Antibody Fv changes against a Barbavirus glutaredoxin: a design review

Target, glutaredoxin from Barbavirus barba19A (possibly one domain of it): MMKVELYSASFCSNCDTLKKIFNEINIDYDIIDIDAQPELTQQNRIRSLPTTIITTENIRLVEVGCKNKVFWLDLFKELIKE
Starting design, an antibody Fv with heavy and light variable domains, each numbered sequentially from its first residue: VH: QVQLVQSGAEVKKPGSSVKVSCKASGGSVSTSIVSWVRQAPGQGLEWMGWIFAKFGFINYAQKFQGRVIITADESSNTAYMELNSLKSEDTAVYYCAKEITILQKVPSGLKKVKINIWGQGTMVTVSS VL: DIVLTQTPLSLPVSLGDQASISCRSSQSLLNDDGNNRLHWYLQKPGQSPKLLIYKGSNRLSGVPDRFSGSGSGTDFTLKISRVEAEDLGVYFCSQDTPDHPITFGAGTKLELK

In silico complex, binder last:
Amino acid sequence: MMKVELYSASFCSNCDTLKKIFNEINIDYDIIDIDAQPELTQQNRIRSLPTTIITTENIRLVEVGCKNKVFWLDLFKELIKE
Amino acid sequence: QVQLVQSGAEVKKPGSSVKVSCKASGGSVSTSIVSWVRQAPGQGLEWMGWIFAKFGFINYAQKFQGRVIITADESSNTAYMELNSLKSEDTAVYYCAKEITILQKVPSGLKKVKINIWGQGTMVTVSS
Amino acid sequence: DIVLTQTPLSLPVSLGDQASISCRSSQSLLNDDGNNRLHWYLQKPGQSPKLLIYKGSNRLSGVPDRFSGSGSGTDFTLKISRVEAEDLGVYFCSQDTPDHPITFGAGTKLELK
């Protein structure tokens, strides 16, 4: 089972862009607000936004920034094969 | 059939660097995880890091952080591991291993299984 | 890091003997999907490691049925029911849980008495 966690904050335009991409590609993800979840943010060493943590049965990936829609489509397609 | 062929043995002096290549045939080096593992003479296996080149993910073992650089070149279908500031304890056989998906016959039919295939190994000797 | 402890480190046998190799993990390898992230490899002299058993007990196609894997969580066993000359070499357990570095046991050398 793939778990997708998007670390974000208010007034983060790249975060808003990434949320739009994830909604358009119709994947399930959790939004982690760094101000509401400061302990989790610190534990995962989040230093810039947006940051996406993807955990599968086989691997944990950390992507910093807002890659384009093609990147995310290709990545999730590859990870779902697992 | 996927195969991994590594570069030849090297003899290096302390303080120098080595760059080992791992060329894939029958599959892409960039579309799956490629790992680097070493084995000192008479010792066990030690993981160094991995790369998922298509998506730009790289992960290094803490022991090698700052000394190891793992890369891949899609056009030549070759992964590389560079180890800097060599010491005598870096004398080892260095392996690349690539994740592949195979179809395994089971009583219920065919099952997809992910396994690692390994290159033949590259002996790196560090001596003064 | 997850530590894998193999016993014995050296296992002298006669051909036809049963052999048993233990791998104990410092923490559970049982994943949320019900699979144990523990694998067994054989490394013959001068060769790279080759996978025998994946996810605790699943024999890879082409591996003889005299090899079997068992156990769950922290304790795992590889058994060879009748050792043949081609089985000699060093056996490693390995774990690959997603949020930890990959680690290996120190190996068990299966050798003739």
């Amino acid at each position: 089972m793939m778990k997708v966690e998007l670390y974000s904050a208010s007034f983060c335009s790249n975060c808003d862009t990434l949320k739009k991409i994830f909604n358009e590609i119709n994947i399930d993800y959790d939004i982690i607000d760094i101000d509401a979840q400061p302990e989790l943010t610190q534990q995962n060493r989040i230093r810039s936004l947006p940051t996406t943590i993807i955990t599968t049965e086989n691997i944990r990936l950390v992507e910093v920034g807002c890659k384009n829609k093609v990147f995310w489509l290709d990545l999730f397609k590859e990870l779902i094969k697992e | 059939q996927v195969q991994l062929v590594q570069s030849g043995a090297e003899v290096k002096k302390p303080g120098s660097s080595v760059k080992v290549s791992c060329k894939a045939s029958g599959g892409s080096v960039s579309t799956s995880i490629v790992s680097w593992v070493r084995q000192a003479p008479g010792q066990g296996l030690e993981w160094m890091g991995w790369i998922f080149a298509k998506f730009g993910f790289i992960n290094y073992a803490q022991k090698f952080q700052g000394r190891v650089i793992i890369t891949a070149d899609e056009s030549s279908n070759t992964a590389y591991m560079e180890l800097n500031s060599l010491k005598s304890e870096d004398t080892a056989v260095y392996y690349c291993a690539k994740e592949i998906t195979i179809l395994q016959k089971v009583p219920s039919g065919l099952k997809k299984v992910k396994i690692n295939i390994w290159g033949q190994g590259t002996m790196v000797t560090v001596s003064s | 890091d997850i530590v894998l402890t193999q016993t014995p480190l050296s296992l002298p046998v006669s051909l036809g003997d049963q052999a048993s190799i233990s791998c104990r993990s410092s923490q559970s390898l049982l994943n949320d999907d019900g699979n144990n992230r523990l694998h067994w490899y054989l490394q013959k002299p001068g060769q790279s490691p080759k996978l025998l058993i994946y996810k605790g007990s699943n024999r890879l196609s082409g591996v003889p049925d005299r090899f079997s894997g068992s156990g769950s969580g922290t304790d795992f066993t590889l058994k060879i029911s009748r050792v043949e000359a081609e089985d000699l070499g060093v056996y490693f357990c390995s774990q690959d849980t997603p949020d930890h570095p990959i680690t290996f046991g120190a190996g068990t050398k299966l050798e003739l008495k």

Every structure and every outcome described here was computed by a model, and none has been checked at the bench.

1. Trial 1 made two changes to the starting design, heavy Phe55Ile + light Pro98Thr, and the pair scored far below it. Heavy Phe55, in CDR-H2, had packed against the target's helical residues Phe71, Asp74, Leu75 and Glu78. Light Pro98, in CDR-L3, had rested on target Glu57, Asn58 and Ile59, in a loop. The model could not place the variant reliably, so there are no new contacts to compare. Losing an aromatic ring opposite Phe71 may have hurt, but the two changes cannot be separated here. The starting design stayed the best so far.

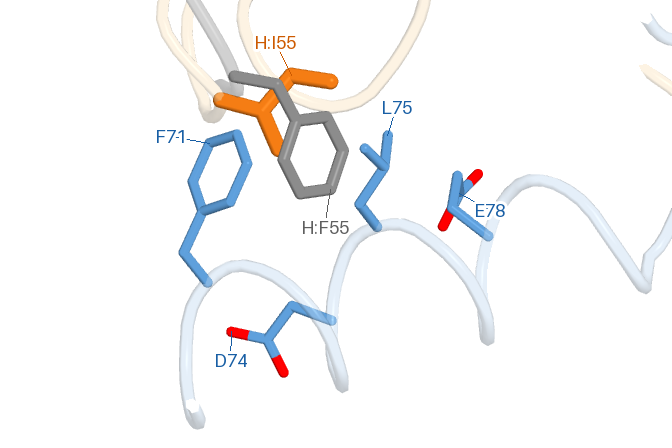
Heavy Phe55Ile laid onto the earlier design's pose, with the old side chain in gray, the new one in orange, and target Phe71, Asp74, Leu75 and Glu78 in blue. The close-ups each come from a single predicted structure, whose polar contacts are dashed; the text counts only contacts that most of the models share.

2. Trial 2 combined heavy Phe57Trp + light Asp33Glu, again on the starting design, and was predicted to destabilize the complex strongly. Heavy Phe57, also in CDR-H2, had packed on target Leu61 and Glu63 in a strand and on Leu75 in a helix. Light Asp33, in CDR-L1, had put a negative charge close to target Glu57, which is also negative. Glutamate keeps that charge, so the change offered no obvious relief, while tryptophan is larger than the phenylalanine it replaced. No dependable pose came back, and which change did the harm is unknown. Neither was kept.

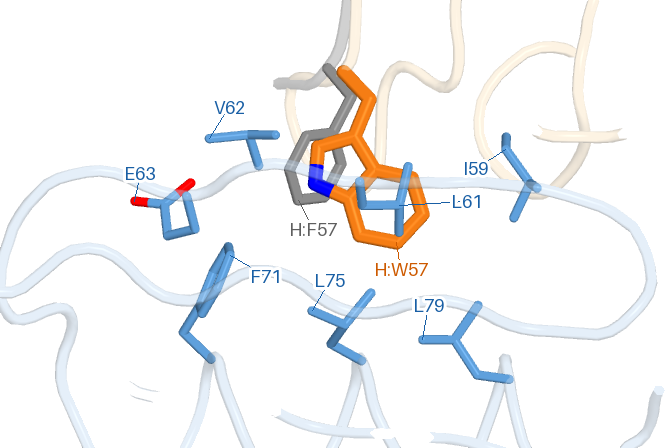
Heavy Phe57Trp laid onto the earlier design's pose, with target Ile59, Leu61, Val62, Glu63, Phe71, Leu75 and Leu79.

3. Trial 3 joined heavy Lys54Phe + heavy Phe57Met in CDR-H2, and its predicted affinity was far lower than that of the best design so far, still the starting one. Lys54 had made only slight contact with target Asp74, whereas Phe57 had packed on target Leu61, Glu63 and Leu75. The first change swapped a positive charge near an acid for a greasy ring; the second swapped a flat ring for a flexible chain. With no trustworthy placement of the variant, the contacts cannot say which mattered more. Both were dropped.

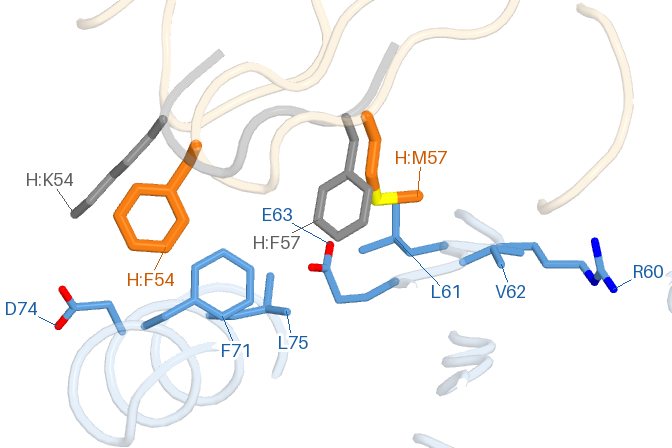
Heavy Lys54Phe + heavy Phe57Met laid onto the earlier design's pose, near target Arg60, Leu61, Val62, Glu63, Phe71, Asp74 and Leu75.

4. Trial 4 tested heavy Phe55Met alone, and computed binding went down by a large margin. Phe55 had been packed on target Phe71, Asp74, Leu75 and Glu78. Methionine is also hydrophobic, but it has no aromatic ring, which suggests that greasiness alone is not enough at this position. That remains an inference, since the model found no settled pose for the variant. The starting design was retained once more.

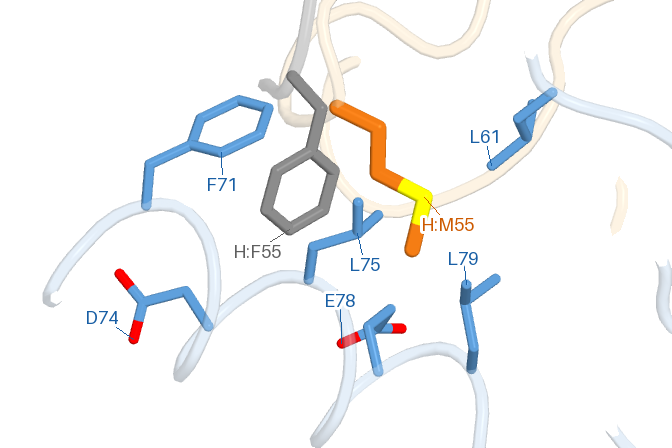
Heavy Phe55Met laid onto the earlier design's pose, with target Leu61, Phe71, Asp74, Leu75, Glu78 and Leu79.

5. Trial 5 made the single change light Asp96Asn in CDR-L3, and the result was a far better predicted binder than the starting design. Asp96 had only grazed target Asn58. Asn96 formed a hydrogen bond to the backbone of Asn58, and nearby light Pro98 also came to pack on target Thr55. In exchange, light Arg37 lost its hydrogen bond to Asn58. A likely reason is that a neutral amide suits this polar loop better than a negatively charged acid. Asn96 was carried forward, making this the best design so far.

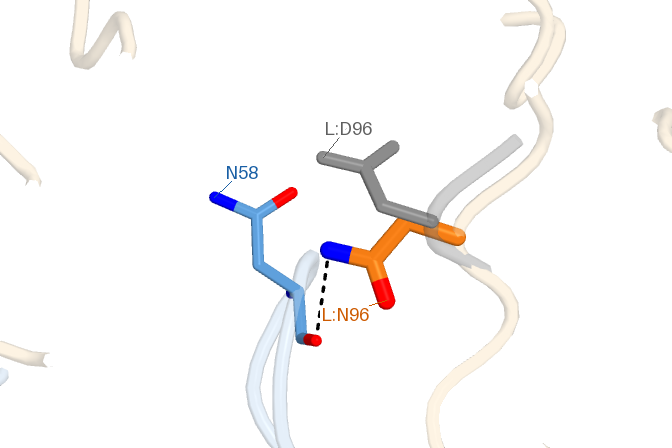
Light Asp96Asn beside target Asn58.

6. Trial 6 added heavy Ile33Leu + heavy Phe57Met to the Asn96 design and scored far below it. Ile33, in CDR-H1, had packed on target Ile59, and Phe57 had packed on target Leu61, Val62, Glu63 and Leu75. Leucine is close to isoleucine in size and greasiness, while methionine gives up the aromatic ring. That makes the change at 57 the likelier suspect, though the trial does not isolate it, and the model offered no firm pose to inspect. The Asn96 design remained the best so far.

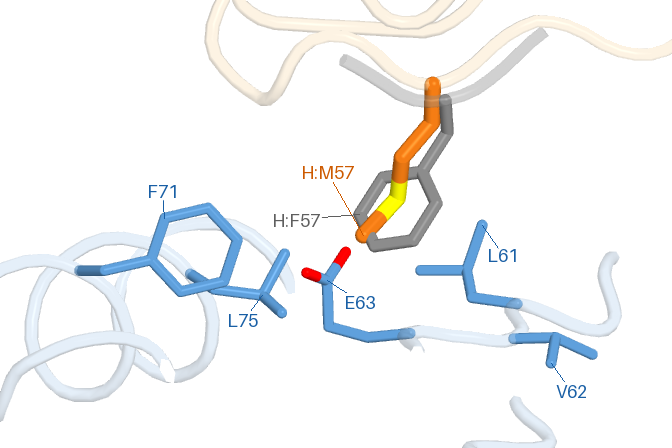
Heavy Phe57Met, with target Leu61, Val62, Glu63, Phe71 and Leu75.

7. Trial 7 paired heavy Ile33Tyr + light Pro98Gln, and it was a far poorer predicted binder than the best design so far. This time the model did supply contacts, and they look generous. Tyr33 still packed on target Ile59. Gln98 packed on Thr55, Thr56, Glu57, Asn58 and Ile59, and hydrogen-bonded to the backbone of Thr56 and Glu57. Heavy Lys54 gained a salt bridge with target Glu78, heavy Glu99 a hydrogen bond to Asn58, and light Arg37 packing on Glu57. The one listed loss was light Asn96's hydrogen bond to the Asn58 backbone. These contacts do not explain so large a drop, and they warn against judging a design by counting interactions. Neither change was kept.

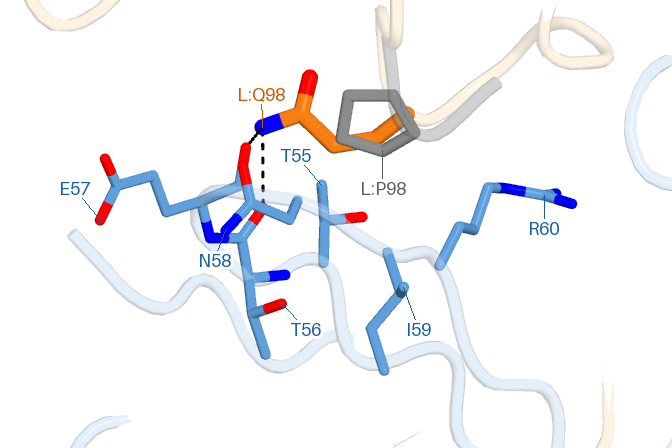
Light Pro98Gln among target Thr55, Thr56, Glu57, Asn58, Ile59 and Arg60.

8. Trial 8 returned to heavy Phe55Ile, now alone and on the Asn96 design, and it was predicted to destabilize the complex by a wide margin. Phe55 had kept its packing on target Phe71, Asp74, Leu75 and Glu78. Isoleucine is greasy but smaller and not aromatic, so the missing ring is again a reasonable explanation. No convincing pose was available to test that idea. Phe55 stayed in the best design so far.

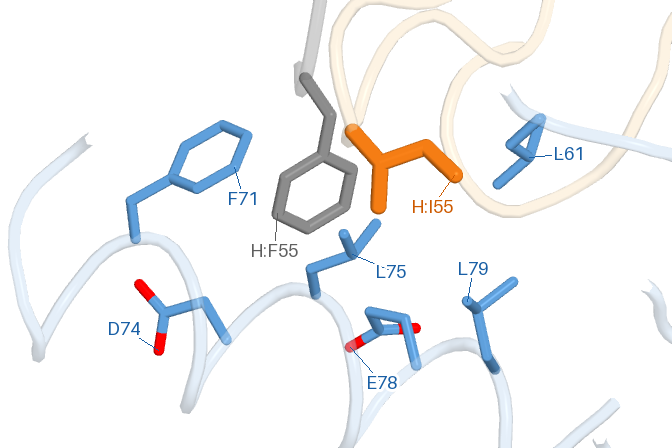
Heavy Phe55Ile near target Leu61, Phe71, Asp74, Leu75, Glu78 and Leu79.

9. Trial 9 changed two CDR-L1 residues, light Asp33Asn + light Arg37Gln, and its predicted affinity was higher than that of the Asn96 design, a plain gain rather than a large one. Asp33 had set its negative charge close to target Glu57; Asn33 hydrogen-bonded to Glu57 instead. Arg37 had hydrogen-bonded to the Glu57 backbone, and Gln37 kept that bond while also packing on Glu57. Light Asn31 and Asn35 gained hydrogen bonds to Glu57 as well, with Asn35 packing on it too. Light Asn96 lost its hydrogen bond to the Asn58 backbone. Relief of the clash between like charges probably helped, but the trial does not divide the credit between the two changes. Both were carried forward with Asn96 as the new best design so far.

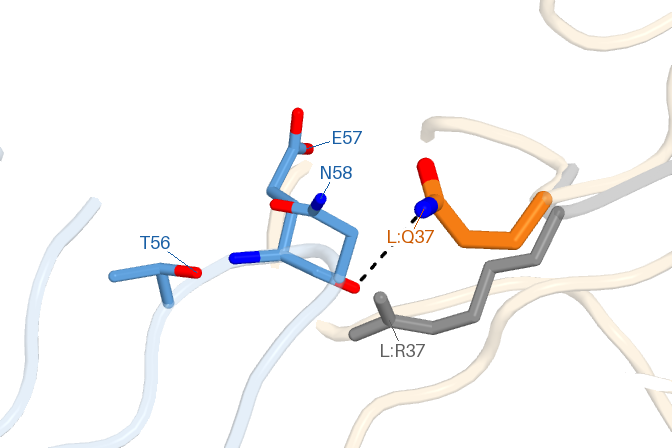
Light Arg37Gln beside target Thr56, Glu57 and Asn58.

10. Trial 10 made the change light Asn96Arg, and its score was level with the best design so far. Asn96 had by now only brushed target Glu57 and Asn58. Arg96 hydrogen-bonded to the Asn58 backbone and packed on that residue. Against this, heavy Lys112 lost its packing on target Glu82, and light Asn35 and Gln37 lost theirs on Glu57. The gains and losses may simply have offset each other. Asn96 was retained.

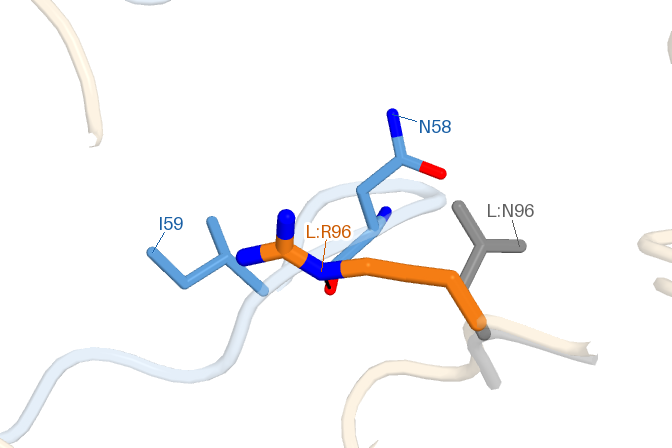
Light Asn96Arg, with target Asn58 and Ile59.

11. Trial 11 tried heavy Phe55His, and computed binding went down plainly, though not drastically. His55 still packed on target Asp74, Leu75 and Glu78 but no longer on Phe71. Elsewhere, heavy Lys114 gained a salt bridge with target Glu82, while heavy Lys112 lost its packing on Glu82 and light Asp99 its salt bridge with target Arg60. Histidine is aromatic but smaller and more polar than phenylalanine, which probably makes it a weaker partner for a greasy patch. Phe55 was kept.

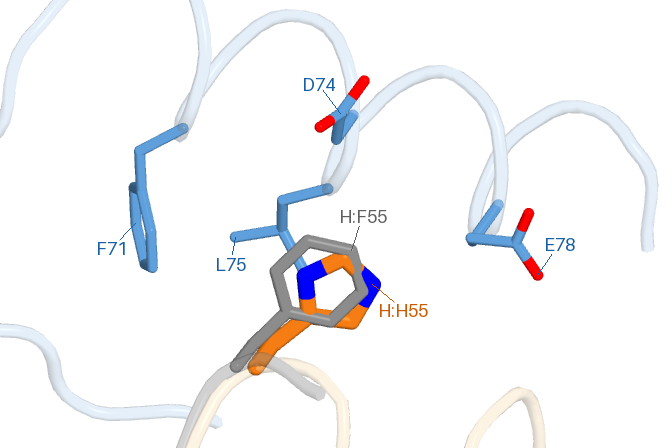
Heavy Phe55His against target Phe71, Asp74, Leu75 and Glu78.

12. Trial 12 changed light Pro98Phe by itself, and the variant scored far below the best design so far. Pro98 had packed on target Thr55, Glu57, Asn58 and Ile59; Phe98 kept only Thr55. Packing by heavy Lys112 on Glu82, and by light Asn35 and Gln37 on Glu57, was lost too. The larger aromatic side chain probably does not fit where the compact proline did. Pro98 stayed.

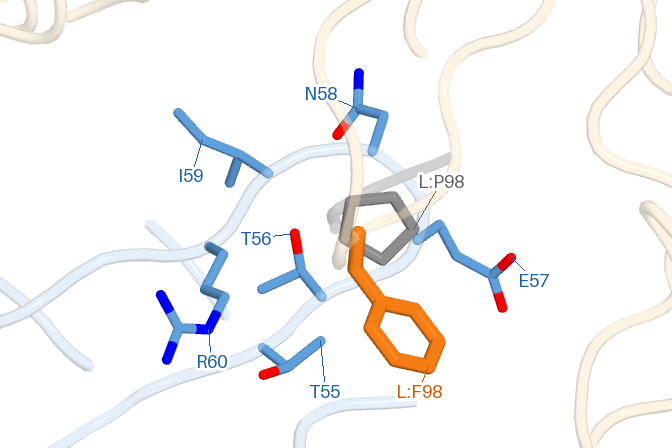
Light Pro98Phe among target Thr55, Thr56, Glu57, Asn58, Ile59 and Arg60.

13. Trial 13 reversed a charge in CDR-H3 with heavy Lys114Glu, and predicted affinity was essentially unchanged. Lys114 had made only faint contact with target Glu78, Leu79 and Glu82. Glu114 was just as marginal, now near target Asn58 and Lys81. Light Pro98 lost its packing on Asn58, and light Asp99 its salt bridge with Arg60. A side chain with so little contact probably has little influence, whatever its charge. Lys114 was left in place.

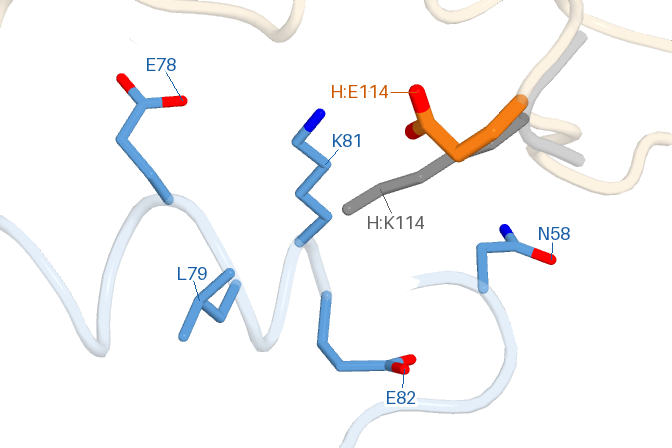
Heavy Lys114Glu, with target Asn58, Glu78, Leu79, Lys81 and Glu82.

14. Trial 14 joined light Asn96Gln + light Pro98Leu in CDR-L3, and the pair was a poorer predicted binder by a plain margin. Gln96 held no lasting contact with the target. Leu98 packed on Asn58 and Ile59 but gave up Thr55 and Glu57, which proline had also covered. Light Gln37 exchanged its hydrogen bond to the Glu57 backbone for one to Glu57 without its former packing, and heavy Lys112 lost Glu82. Heavy Phe52 gained packing on Ile59, and heavy Lys114 on Asn58. The reduced reach of residue 98 may have contributed, but the changes were not tested apart. Neither was adopted.

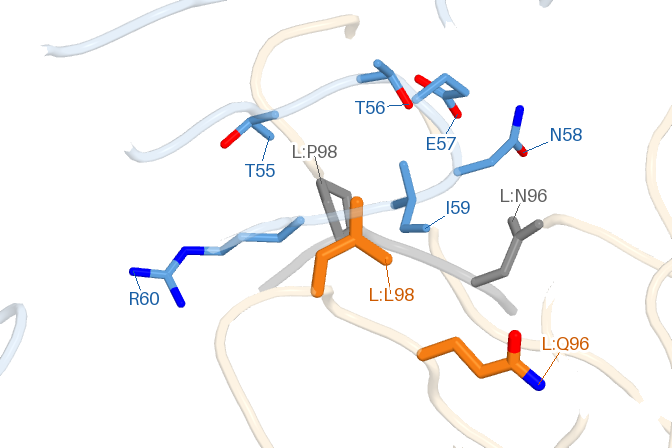
Light Asn96Gln + light Pro98Leu near target Thr55, Thr56, Glu57, Asn58, Ile59 and Arg60.

15. Trial 15 combined heavy Ile33Ala + heavy Phe57Met and was predicted to destabilize the complex severely. Ala33 scarcely reached target Ile59, on which Ile33 had packed. Met57 kept Leu61 and Leu75 but lost Glu63. Heavy Lys54 gained a salt bridge with Glu78, while light Pro98 lost its packing on Asn58. The simplest inference is that too much hydrophobic surface was removed, with the shares of the two changes unknown. The best design so far kept Ile33 and Phe57.

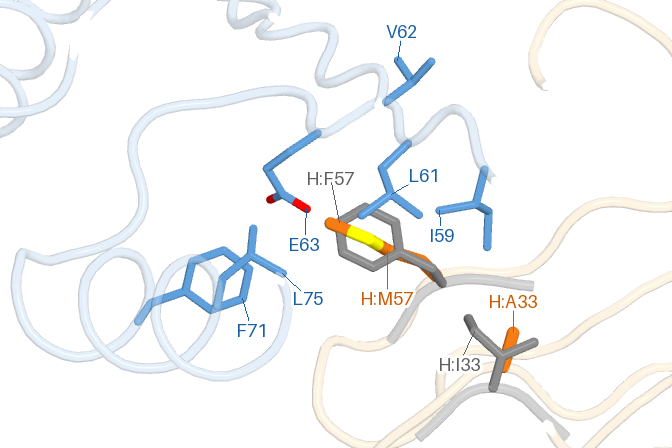
Heavy Ile33Ala + heavy Phe57Met, with target Ile59, Leu61, Val62, Glu63, Phe71 and Leu75.

16. Trial 16 made the change heavy Lys114Asn, and the score neither rose nor fell appreciably. The faint contacts of Lys114 with target Glu78, Leu79 and Glu82 disappeared, and Asn114 settled on nothing in the target. As the original side chain had contributed little contact, its removal probably cost little. Lys114 was retained.

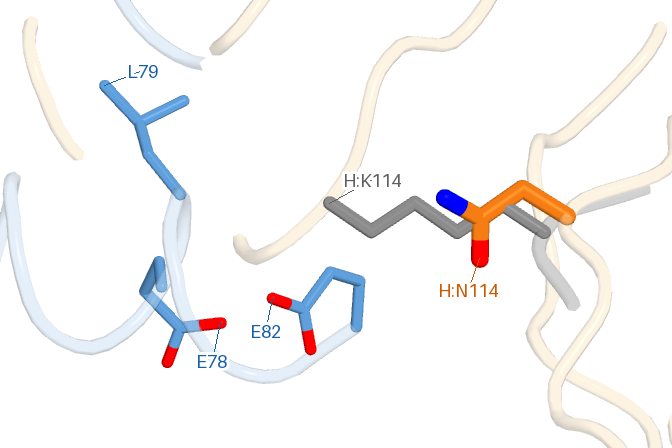
Heavy Lys114Asn near target Glu78, Leu79 and Glu82.

The overall best is the design from trial 9, which carries light Asp96Asn, Asp33Asn and Arg37Gln and scores far above the starting design.

Final design, heavy and light variable domains: VH: QVQLVQSGAEVKKPGSSVKVSCKASGGSVSTSIVSWVRQAPGQGLEWMGWIFAKFGFINYAQKFQGRVIITADESSNTAYMELNSLKSEDTAVYYCAKEITILQKVPSGLKKVKINIWGQGTMVTVSS VL: DIVLTQTPLSLPVSLGDQASISCRSSQSLLNDNGNNQLHWYLQKPGQSPKLLIYKGSNRLSGVPDRFSGSGSGTDFTLKISRVEAEDLGVYFCSQNTPDHPITFGAGTKLELK

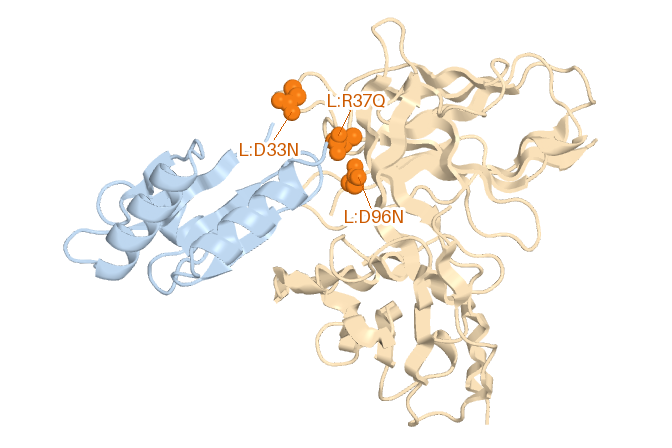
The whole final complex, with the target in pale blue, the binder in pale orange, and side chains that differ from the start as orange spheres.

What this target wants from a binder, as far as the predictions go, is a greasy heavy-chain face and a polar, mostly uncharged light-chain loop. Heavy position 55 has the clearest evidence: they favor phenylalanine against Phe71, Asp74, Leu75 and Glu78, with isoleucine and methionine far worse and histidine plainly worse. Heavy Phe57, over Leu61, Glu63 and Leu75, also looks worth keeping, although tryptophan and methionine were tried there only alongside other changes. The same doubt applies to heavy Ile33 on Ile59. Heavy Trp50 and Phe52 add packing on Leu61, but neither was varied.

Around target Glu57, the predictions favor neutral amides in CDR-L1, where Asn31, Asn33, Asn35 and Gln37 all hydrogen-bond in the final model. An acid at light 33 is best avoided, though its replacement was tested only together with the change at 37. At light 96, asparagine was far better than aspartate and arginine did equally well; glutamine was not tested alone. Light 98 favors compact proline. Phenylalanine was far worse there, and threonine, glutamine and leucine all appeared in losing pairs.

Heavy 114 seems free to vary, since lysine, glutamate and asparagine scored alike, so it may suit changes made for other reasons. Finally, added hydrogen bonds or salt bridges should not be taken as proof of improvement: trial 7 gained several and still fell far behind.